Antibody Fv variants against a BrnT family toxin

The binder, an antibody Fv, covers a mostly helical surface near the C-terminus of a BrnT family toxin from Luteibacter, where charged, aromatic and aliphatic side chains lie close together. The structures and effects described here are all model predictions, with no experimental test behind them.

Target sequence: MTGPRFEWDDEKARKNLSKHGITFTSAAEVFKDAWVLEEPDDRDYSEHRHIAIGVANRQTLFVVFTPRGESIRLISARKAARHEFTRYWNNRLLHA

Starting Fv: VH: QVQLQQSGTELKKPGASVKISCKATGYPFKYYLMEWIKQRPGHGLEWIGEIFAAIGRINYNENFKGKATFTANTSSNTVYMQLSSLTSEDSAVYYCARVNLSGAMAYWGQGTLVTVSA VL: DIVMTQSQKFMSTSVGDRVSVTCKASQNSDYLVAWYQEKPGQSPKTLIYSNSKRQSGVPDRFTGSASGTDFTLTITNVQSEDLAEYFCQQYGSYPDTFGGGTKLEIK

In silico complex, binder last:
């Protein structure tokens, strides 16, 4: 049984919690969601940033991350906006 | 055809409560967010909040927490909004609306007029 | 909360004209903006979503555009049935907020 390790900048994690109410420990749980939507972040090509939309702790989250070999570096996490929420749940419910 | 049918006009006294229904037909009801909107003359439109019936997710505008309560009956494809402790400020037309996949309101109910007067 | 301002509360035009209804957001953001038409005695109808995408069944004489915090609904070849109030809305950030509306009169 293997899963990715998670890493982050502690200052960014603290700012993220203050701004969005989401801990990076909680955000990491999105990657256990069998229905997670992952894709490249089309807003940032230089760092190969990705986004994940998935469920953690009964919330639908939008998580920005960078793959780092076998690790995942968390950049930011927030609750999904309405269009992100609808995209995730439409996909999950149509394919369940 | 997507159709949202709301309950009829309500005349209420201050301090009472009212429960407005919105019955959905023509689509897989519980798999789309349903929005509630308030329209007062001179105050334009206000977003009250939304409900996603498939998982019971509710999101209220902070200005309506404690005022509005959403429920759903998925067997009858109906969402409800209850307004409590009515005042004259609650006199308005209330709409339900279904969003599209981008999150915009795409289909609107016909509106429910609520009038609060002594 | 993001304030959406429609500075023109009333506009008057004639059949066949081109008219633009404007809406300004209070701050820069990645907005999703919609436009709604409310005819007398009818519920609102969605015209435009995602800044410039036309809702199914809406005539192509209705177009939406965005530049920074400025959003525009343009109606070309105005018809008598376009007599309505027009509202903008941002829905990219909670809570949704609406403009105050613009009433379009047709001579």
């Amino acid at each position: 049984m293997t899963g990715p390790r998670f890493e982050w900048d502690d200052e960014k994690a603290r700012k993220n919690l203050s701004k969005h109410g989401i801990t990076f420990t909680s955000a990491a749980e999105v990657f256990k969601d069998a229905w997670v939507l992952e894709e490249p972040d089309d807003r940032d090509y230089s760092e190969h940033r990705h986004i994940a939309i998935g469920v953690a702790n009964r919330q639908t989250l939008f998580v920005v991350f960078t793959p780092r070999g076998e690790s995942i570096r968390l950049i930011s996490a927030r609750k999904a906006a309405r269009h992100e929420f609808t995209r995730y749940w439409n996909n999950r419910l149509l394919h369940a | 055809q997507v159709q949202l049918q709301q309950s009829g006009t309500e005349l209420k006294k201050p301090g009472a409560s009212v429960k407005i229904s919105c019955k959905a037909t023509g689509y897989p009801f519980k798999y789309y967010l349903m929005e509630w909107i308030k329209q007062r003359p001179g105050h334009g439109l206000e977003w009250i909040g939304e409900i996603f019936a498939a998982i019971g997710r509710i999101n209220y505008n902070e200005n309506f927490k404690g005022k509005a309560t959403f429920t759903a009956n998925t067997s009858s494809n109906t969402v409800y909004m209850q307004l409590s402790s009515l005042t004259s400020e609650d006199s308005a037309v209330y709409y339900c609306a279904r969003v599209n996949l981008s999150g915009a309101m795409a289909y609107w109910g016909q509106g429910t007029l609520v009038t609060v007067s002594a | 909360d993001i304030v959406m301002t429609q500075s023109q509360k009333f506009m008057s035009t004639s059949v066949g004209d081109r008219v633009s209804v404007t809406c300004k957001a209070s701050q820069n953001s990645d907005y999703l903006v919609a436009w709604y038409q409310e005819k007398p005695g009818q519920s609102p109808k969605t015209l435009i979503y995602s800044n410039s995408k036309r809702q199914s069944g809406v005539p192509d004489r209705f177009t939406g555009s965005a530049s920074g915090t400025d959003f525009t609904l343009t109606i070309t070849n105005v018809q008598s049935e376009d007599l309505a109030e027009y509202f903008c809305q941002q829905y990219g950030s909670y809570p949704d907020t609406f403009g105050g509306g613009t009433k379009l009169e047709i001579k």

Binder residues are marked HC (heavy chain) or LC (light chain), and unmarked residues belong to the target. Numbering is sequential along each chain and follows no antibody scheme. Each variant is compared with the reference, the best design so far.

At the start, target Arg82 forms salt bridges with HC Glu35, HC Glu50 and LC Asp96, and a hydrogen bond with the backbone of HC Gly103. HC Leu33, HC Phe52, HC Ile55 and HC Arg57 lie against Phe85 or Trp89. Farther along the helix, HC Tyr31 meets Leu93.

The first variant, LC Leu32Phe with LC Tyr94Lys, is predicted to diminish binding sharply. In the reference, LC Leu32 in CDR-L1 rests on His83, and LC Tyr94 in CDR-L3 on Ala81 and Arg82. The variant has no reliable pose, so its contacts are unknown. A lysine beside Arg82 could be repelled and a phenylalanine could crowd His83, but the two effects cannot be separated.

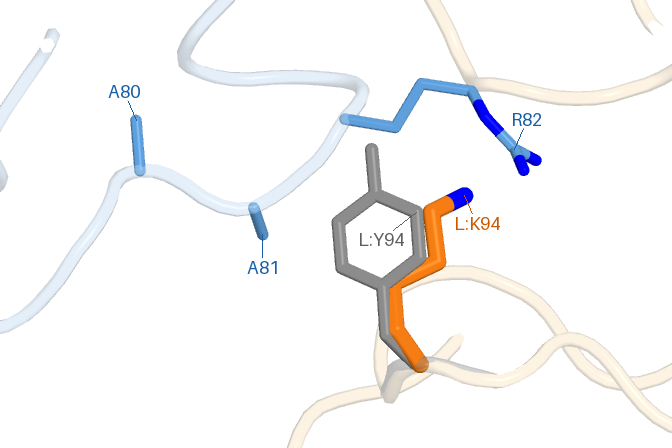
LC Tyr94Lys is laid onto the earlier pose beside target Ala80, Ala81 and Arg82, with the old side chain gray, the new one orange and target residues blue. The close-ups each come from a single predicted structure, whose polar contacts are dashed; the discussion ignores those that don't recur across predictions.

HC Tyr31Leu with HC Ser102Ala is predicted to boost binding greatly. Where the CDR-H1 tyrosine packed only on Leu93, leucine fits against Asn90, Leu93 and Leu94, and its backbone hydrogen-bonds to Asn90. HC 102 in CDR-H3 only grazes His83 as either residue. HC Val99 gains packing on Arg82, while HC Leu101 eases away from Asn90 and LC Leu32 from His83. A snug fit among leucines is the likeliest explanation, though neither mutation is tried alone. This variant becomes the reference.

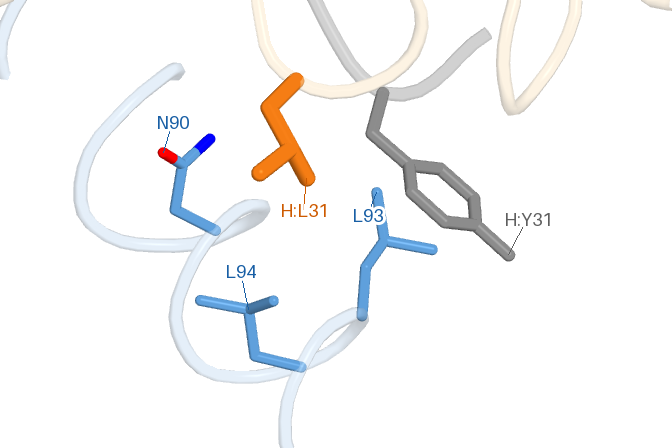
HC Tyr31Leu is shown with target Asn90, Leu93 and Leu94.

A large predicted loss of binding follows from HC Phe52Met with LC Asp96Val. The CDR-H2 phenylalanine had spanned Phe85, Trp89 and Leu93, and the CDR-L3 aspartate had paired with Arg82. No dependable pose emerges. Methionine lacks a flat aromatic face and valine cannot balance a charge, so either could be responsible.

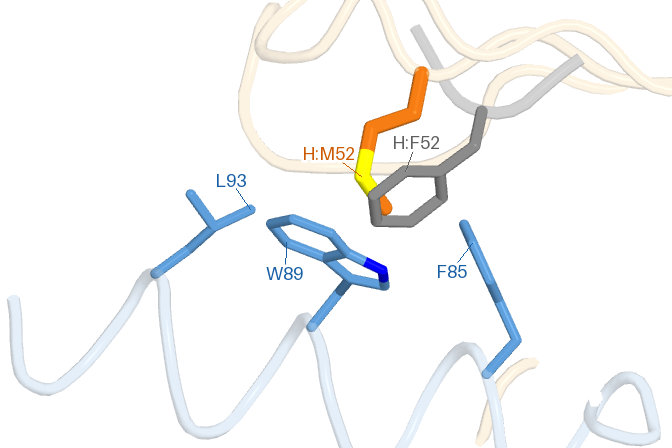
HC Phe52Met is shown with target Phe85, Trp89 and Leu93.

HC Leu33Phe with HC Met105Ile is predicted to boost binding. The new CDR-H1 phenylalanine has the same partners as the leucine, Arg82 and Phe85, and its ring may offer them a broader surface. HC 105 in CDR-H3 makes no lasting target contact before or after, so any contribution from it is presumably indirect. Both mutations are carried forward.

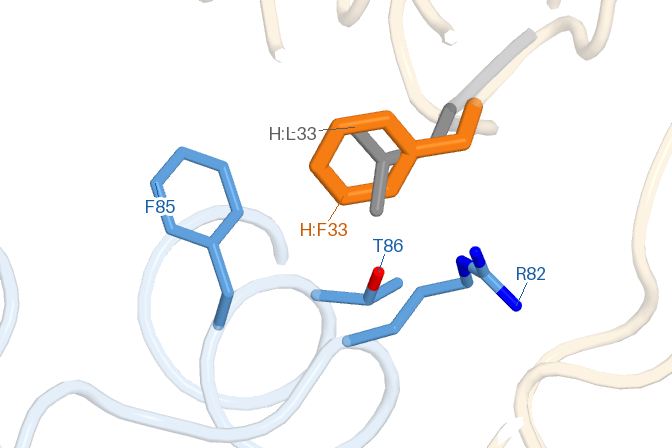
HC Leu33Phe is shown with target Arg82, Phe85 and Thr86.

Combining HC Leu31Gly and HC Leu101Gly is predicted to diminish binding markedly. HC Gly31 retains the backbone hydrogen bond to Asn90 but gives up the packing on Asn90, Leu93 and Leu94. HC 101 loses its faint contacts with Thr86 and Asn90. HC Phe52 picks up Thr86, while LC Tyr94 no longer packs on Arg82. The backbone bond seems insufficient without the side chain, and two glycines may also loosen the loops.

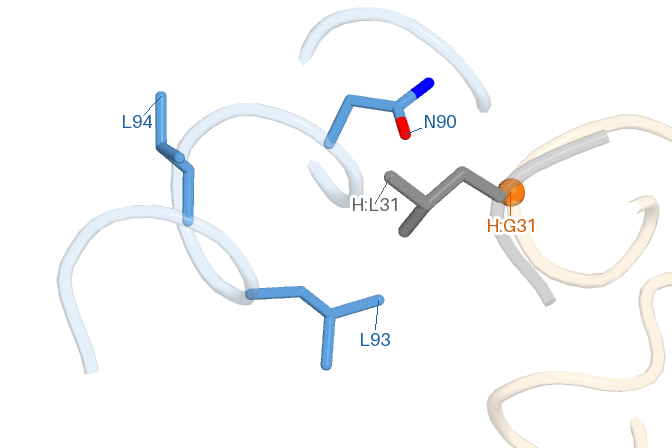
HC Leu31Gly is shown with target Asn90, Leu93 and Leu94.

With HC Ala54Gly and LC Ser29Val, predicted binding gets a boost. HC 54 in CDR-H2 only brushes Leu93 in either form, and LC 29 in CDR-L1 has no steady contact with the target. The visible change is next door, where HC Ile55 now packs on Leu93. Glycine may let the loop settle closer to the helix, although a role for the valine cannot be excluded. The pair joins the reference.

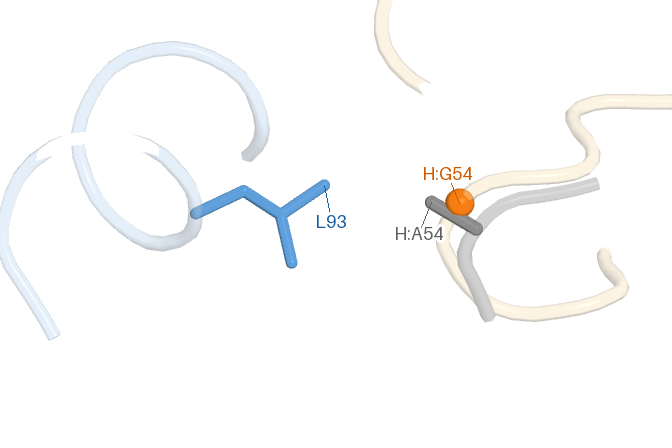
HC Ala54Gly is shown with target Leu93.

HC Leu31Asn with HC Phe33Glu is predicted to diminish binding greatly. Asparagine keeps the backbone bond to Asn90 and packs on Leu93, but no longer on Asn90 or Leu94. Glutamate leaves Arg82 and Phe85 to pack against and hydrogen-bond with Thr86. HC Leu101 regains Asn90, while packing is lost between HC Glu50 and Arg82 and between HC Ile55 and Leu93. The new polar contact appears a poor exchange for nonpolar coverage.

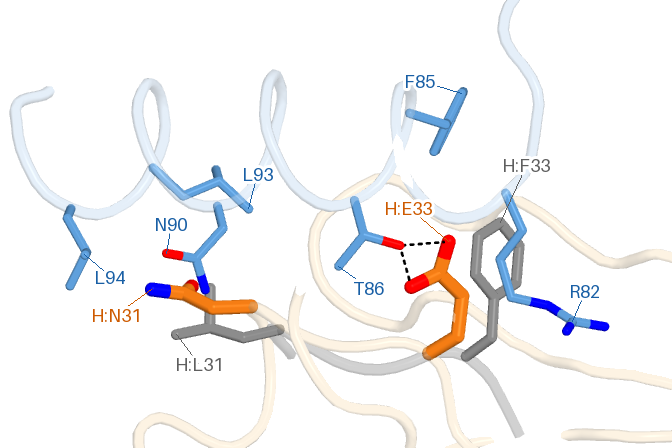
HC Leu31Asn and HC Phe33Glu are shown with target Arg82, Phe85, Thr86, Asn90, Leu93 and Leu94.

Predicted binding diminishes with HC Leu31Ile and LC Leu32His. Isoleucine reproduces the leucine's backbone bond and its packing on Asn90, Leu93 and Leu94, and LC 32 still only skims His83. The contacts do not explain the loss, which could come from the different branching of isoleucine or from the more polar histidine.

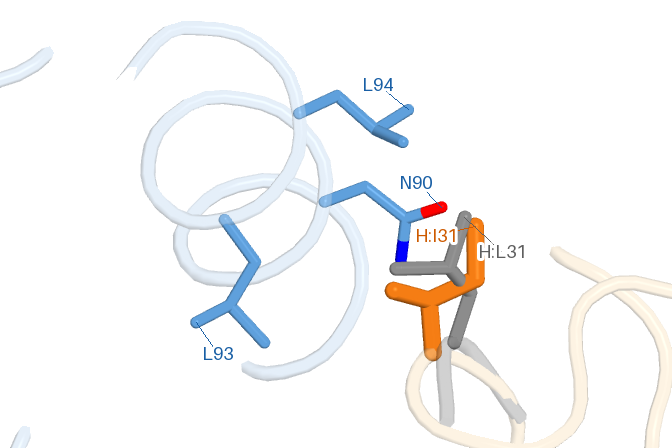
HC Leu31Ile is shown with target Asn90, Leu93 and Leu94.

HC Glu50Trp with LC Tyr94Glu is predicted to diminish binding sharply. The CDR-H2 tryptophan still packs on Arg82 but cannot make the salt bridge, while LC Glu94 forms a new one in place of the tyrosine's packing. The HC Gly103 hydrogen bond to Arg82 disappears, as does HC Phe52 packing on Leu93. This suggests that the arrangement around the arginine matters, and that an acid elsewhere does not make up for disturbing it.

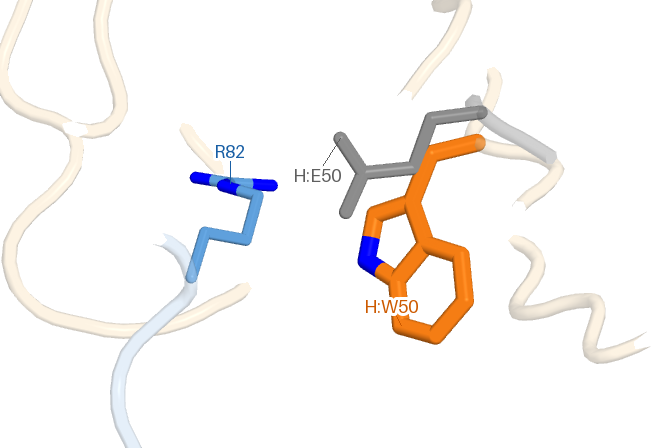
HC Glu50Trp is shown with target Arg82.

HC Gly54Ser paired with LC Tyr94Lys is predicted to diminish binding. Serine stays at the fringe of Leu93, and lysine makes only glancing contact with Arg82, where tyrosine had packed. Arg82 also packs with HC Val99 instead of HC Glu50. Losing the ring and bringing like charges together could both be costly, as could a side chain at HC 54.

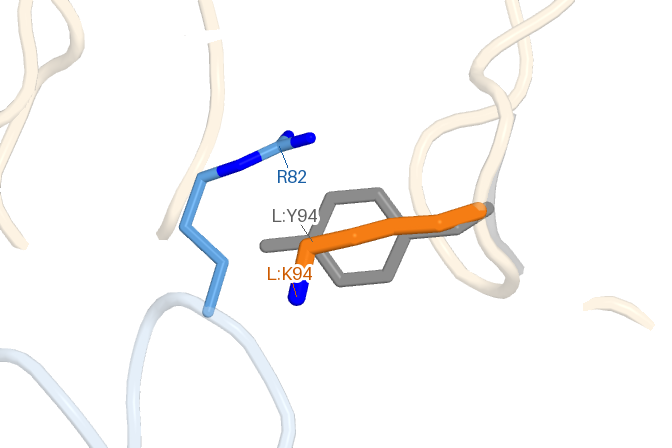
LC Tyr94Lys is shown with target Arg82.

The variant with HC Gly54Ile and LC Tyr94Asp also diminishes predicted binding. The larger isoleucine gains no real hold on Leu93, and aspartate, despite its complementary charge, makes no steady contact with the target. HC Arg57 adds a hydrogen bond to the Ala80 backbone, and Arg82 again trades HC Glu50 packing for HC Val99. Variants with either charge at LC 94 fare worse, which hints that the ring is what counts, though each carries a second mutation.

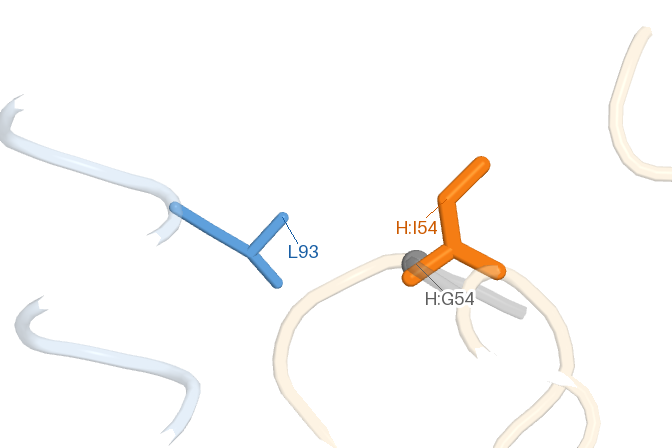
HC Gly54Ile is shown with target Leu93.

HC Lys30Arg with HC Phe52Gly is predicted to diminish binding severely. The model cannot place this variant with confidence. The CDR-H1 lysine was only marginally in touch with Leu93 and arginine preserves its charge, so removal of the ring covering Phe85, Trp89 and Leu93 is the more plausible cause.

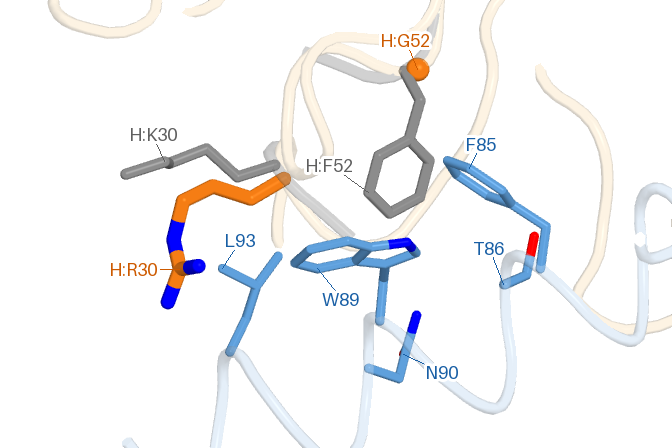
HC Phe52Gly and HC Lys30Arg are laid onto the earlier pose beside target Phe85, Thr86, Trp89, Asn90 and Leu93.

Together, HC Gly54Ala and HC Ile55Leu are predicted to diminish binding. The restored alanine just brushes Leu93, and leucine keeps Phe85 and Trp89 but loses Leu93. HC Phe52 also lets go of Leu93, HC Leu31 stops packing on Asn90, and Arg82 shifts its packing from HC Glu50 to HC Val99. Small changes in CDR-H2 shape seem to loosen the fit along the helix.

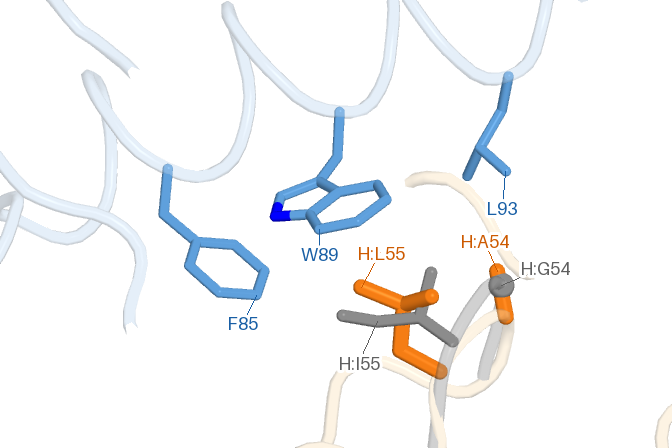
HC Ile55Leu and HC Gly54Ala are shown with target Phe85, Trp89 and Leu93.

For HC Leu31Asp with HC Phe33Ile, the prediction is greatly diminished binding. No trustworthy pose is found. Aspartate would put a charge where leucine met Asn90, Leu93 and Leu94, and isoleucine would remove the ring from Arg82 and Phe85. Both changes may contribute.

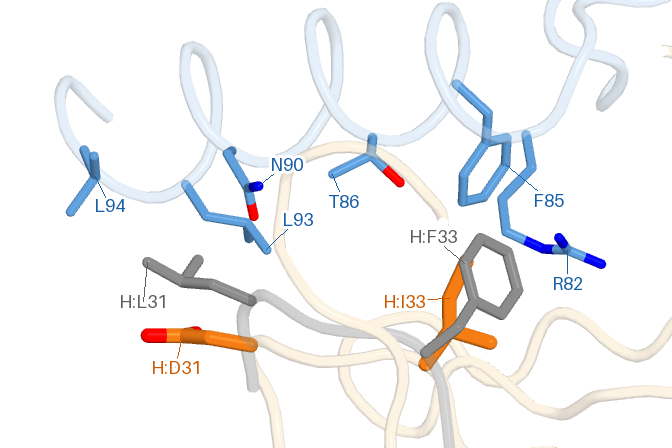
HC Phe33Ile and HC Leu31Asp are shown with target Arg82, Phe85, Thr86, Asn90, Leu93 and Leu94.

HC Lys30Val with HC Phe33Tyr is predicted to diminish binding. Valine remains peripheral to Leu93, and tyrosine still packs on Arg82 and Phe85. Arg82 once more exchanges HC Glu50 packing for HC Val99. The added hydroxyl may be awkward here, but the contacts offer no clear cause.

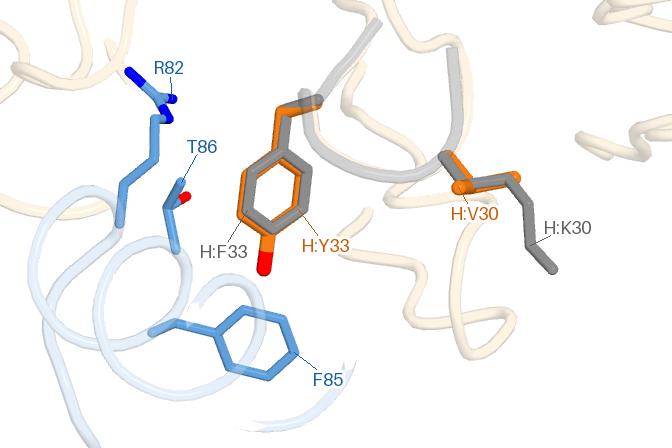
HC Phe33Tyr and HC Lys30Val are shown with target Arg82, Phe85 and Thr86.

The best design overall carries HC Tyr31Leu, HC Leu33Phe, HC Ala54Gly, HC Ser102Ala, HC Met105Ile and LC Ser29Val. It is predicted to bind far better than the starting Fv, with a confidently modelled interface in which HC Arg57 also hydrogen-bonds to the backbone of Arg58, in a target loop.

Final Fv: VH: QVQLQQSGTELKKPGASVKISCKATGYPFKLYFMEWIKQRPGHGLEWIGEIFAGIGRINYNENFKGKATFTANTSSNTVYMQLSSLTSEDSAVYYCARVNLAGAIAYWGQGTLVTVSA VL: DIVMTQSQKFMSTSVGDRVSVTCKASQNVDYLVAWYQEKPGQSPKTLIYSNSKRQSGVPDRFTGSASGTDFTLTITNVQSEDLAEYFCQQYGSYPDTFGGGTKLEIK

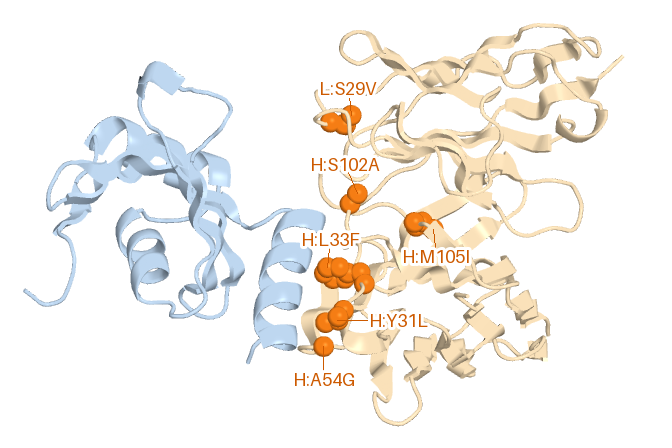
The final complex is shown with the target pale blue, the binder pale orange and side chains that differ from the start as orange spheres.

The predictions favor a binder that encloses Arg82 and covers the adjoining helix with nonpolar side chains. Around Arg82, they favor acids at HC 35, HC 50 and LC 96, the backbone hydrogen bond from HC Gly103, tyrosine at LC 94, and phenylalanine at HC 33, which also meets Phe85. The patch of Phe85, Trp89 and Leu93 is best served by phenylalanine at HC 52 and isoleucine at HC 55, with glycine at HC 54. Asn90, Leu93 and Leu94 suit leucine at HC 31.

Since mutations come in pairs, these single-position preferences are inferences. The predictions argue against glycine or polar residues at HC 31, charge at LC 94, loss of the rings at HC 33 and HC 52, and removal or relocation of the acids that hold Arg82.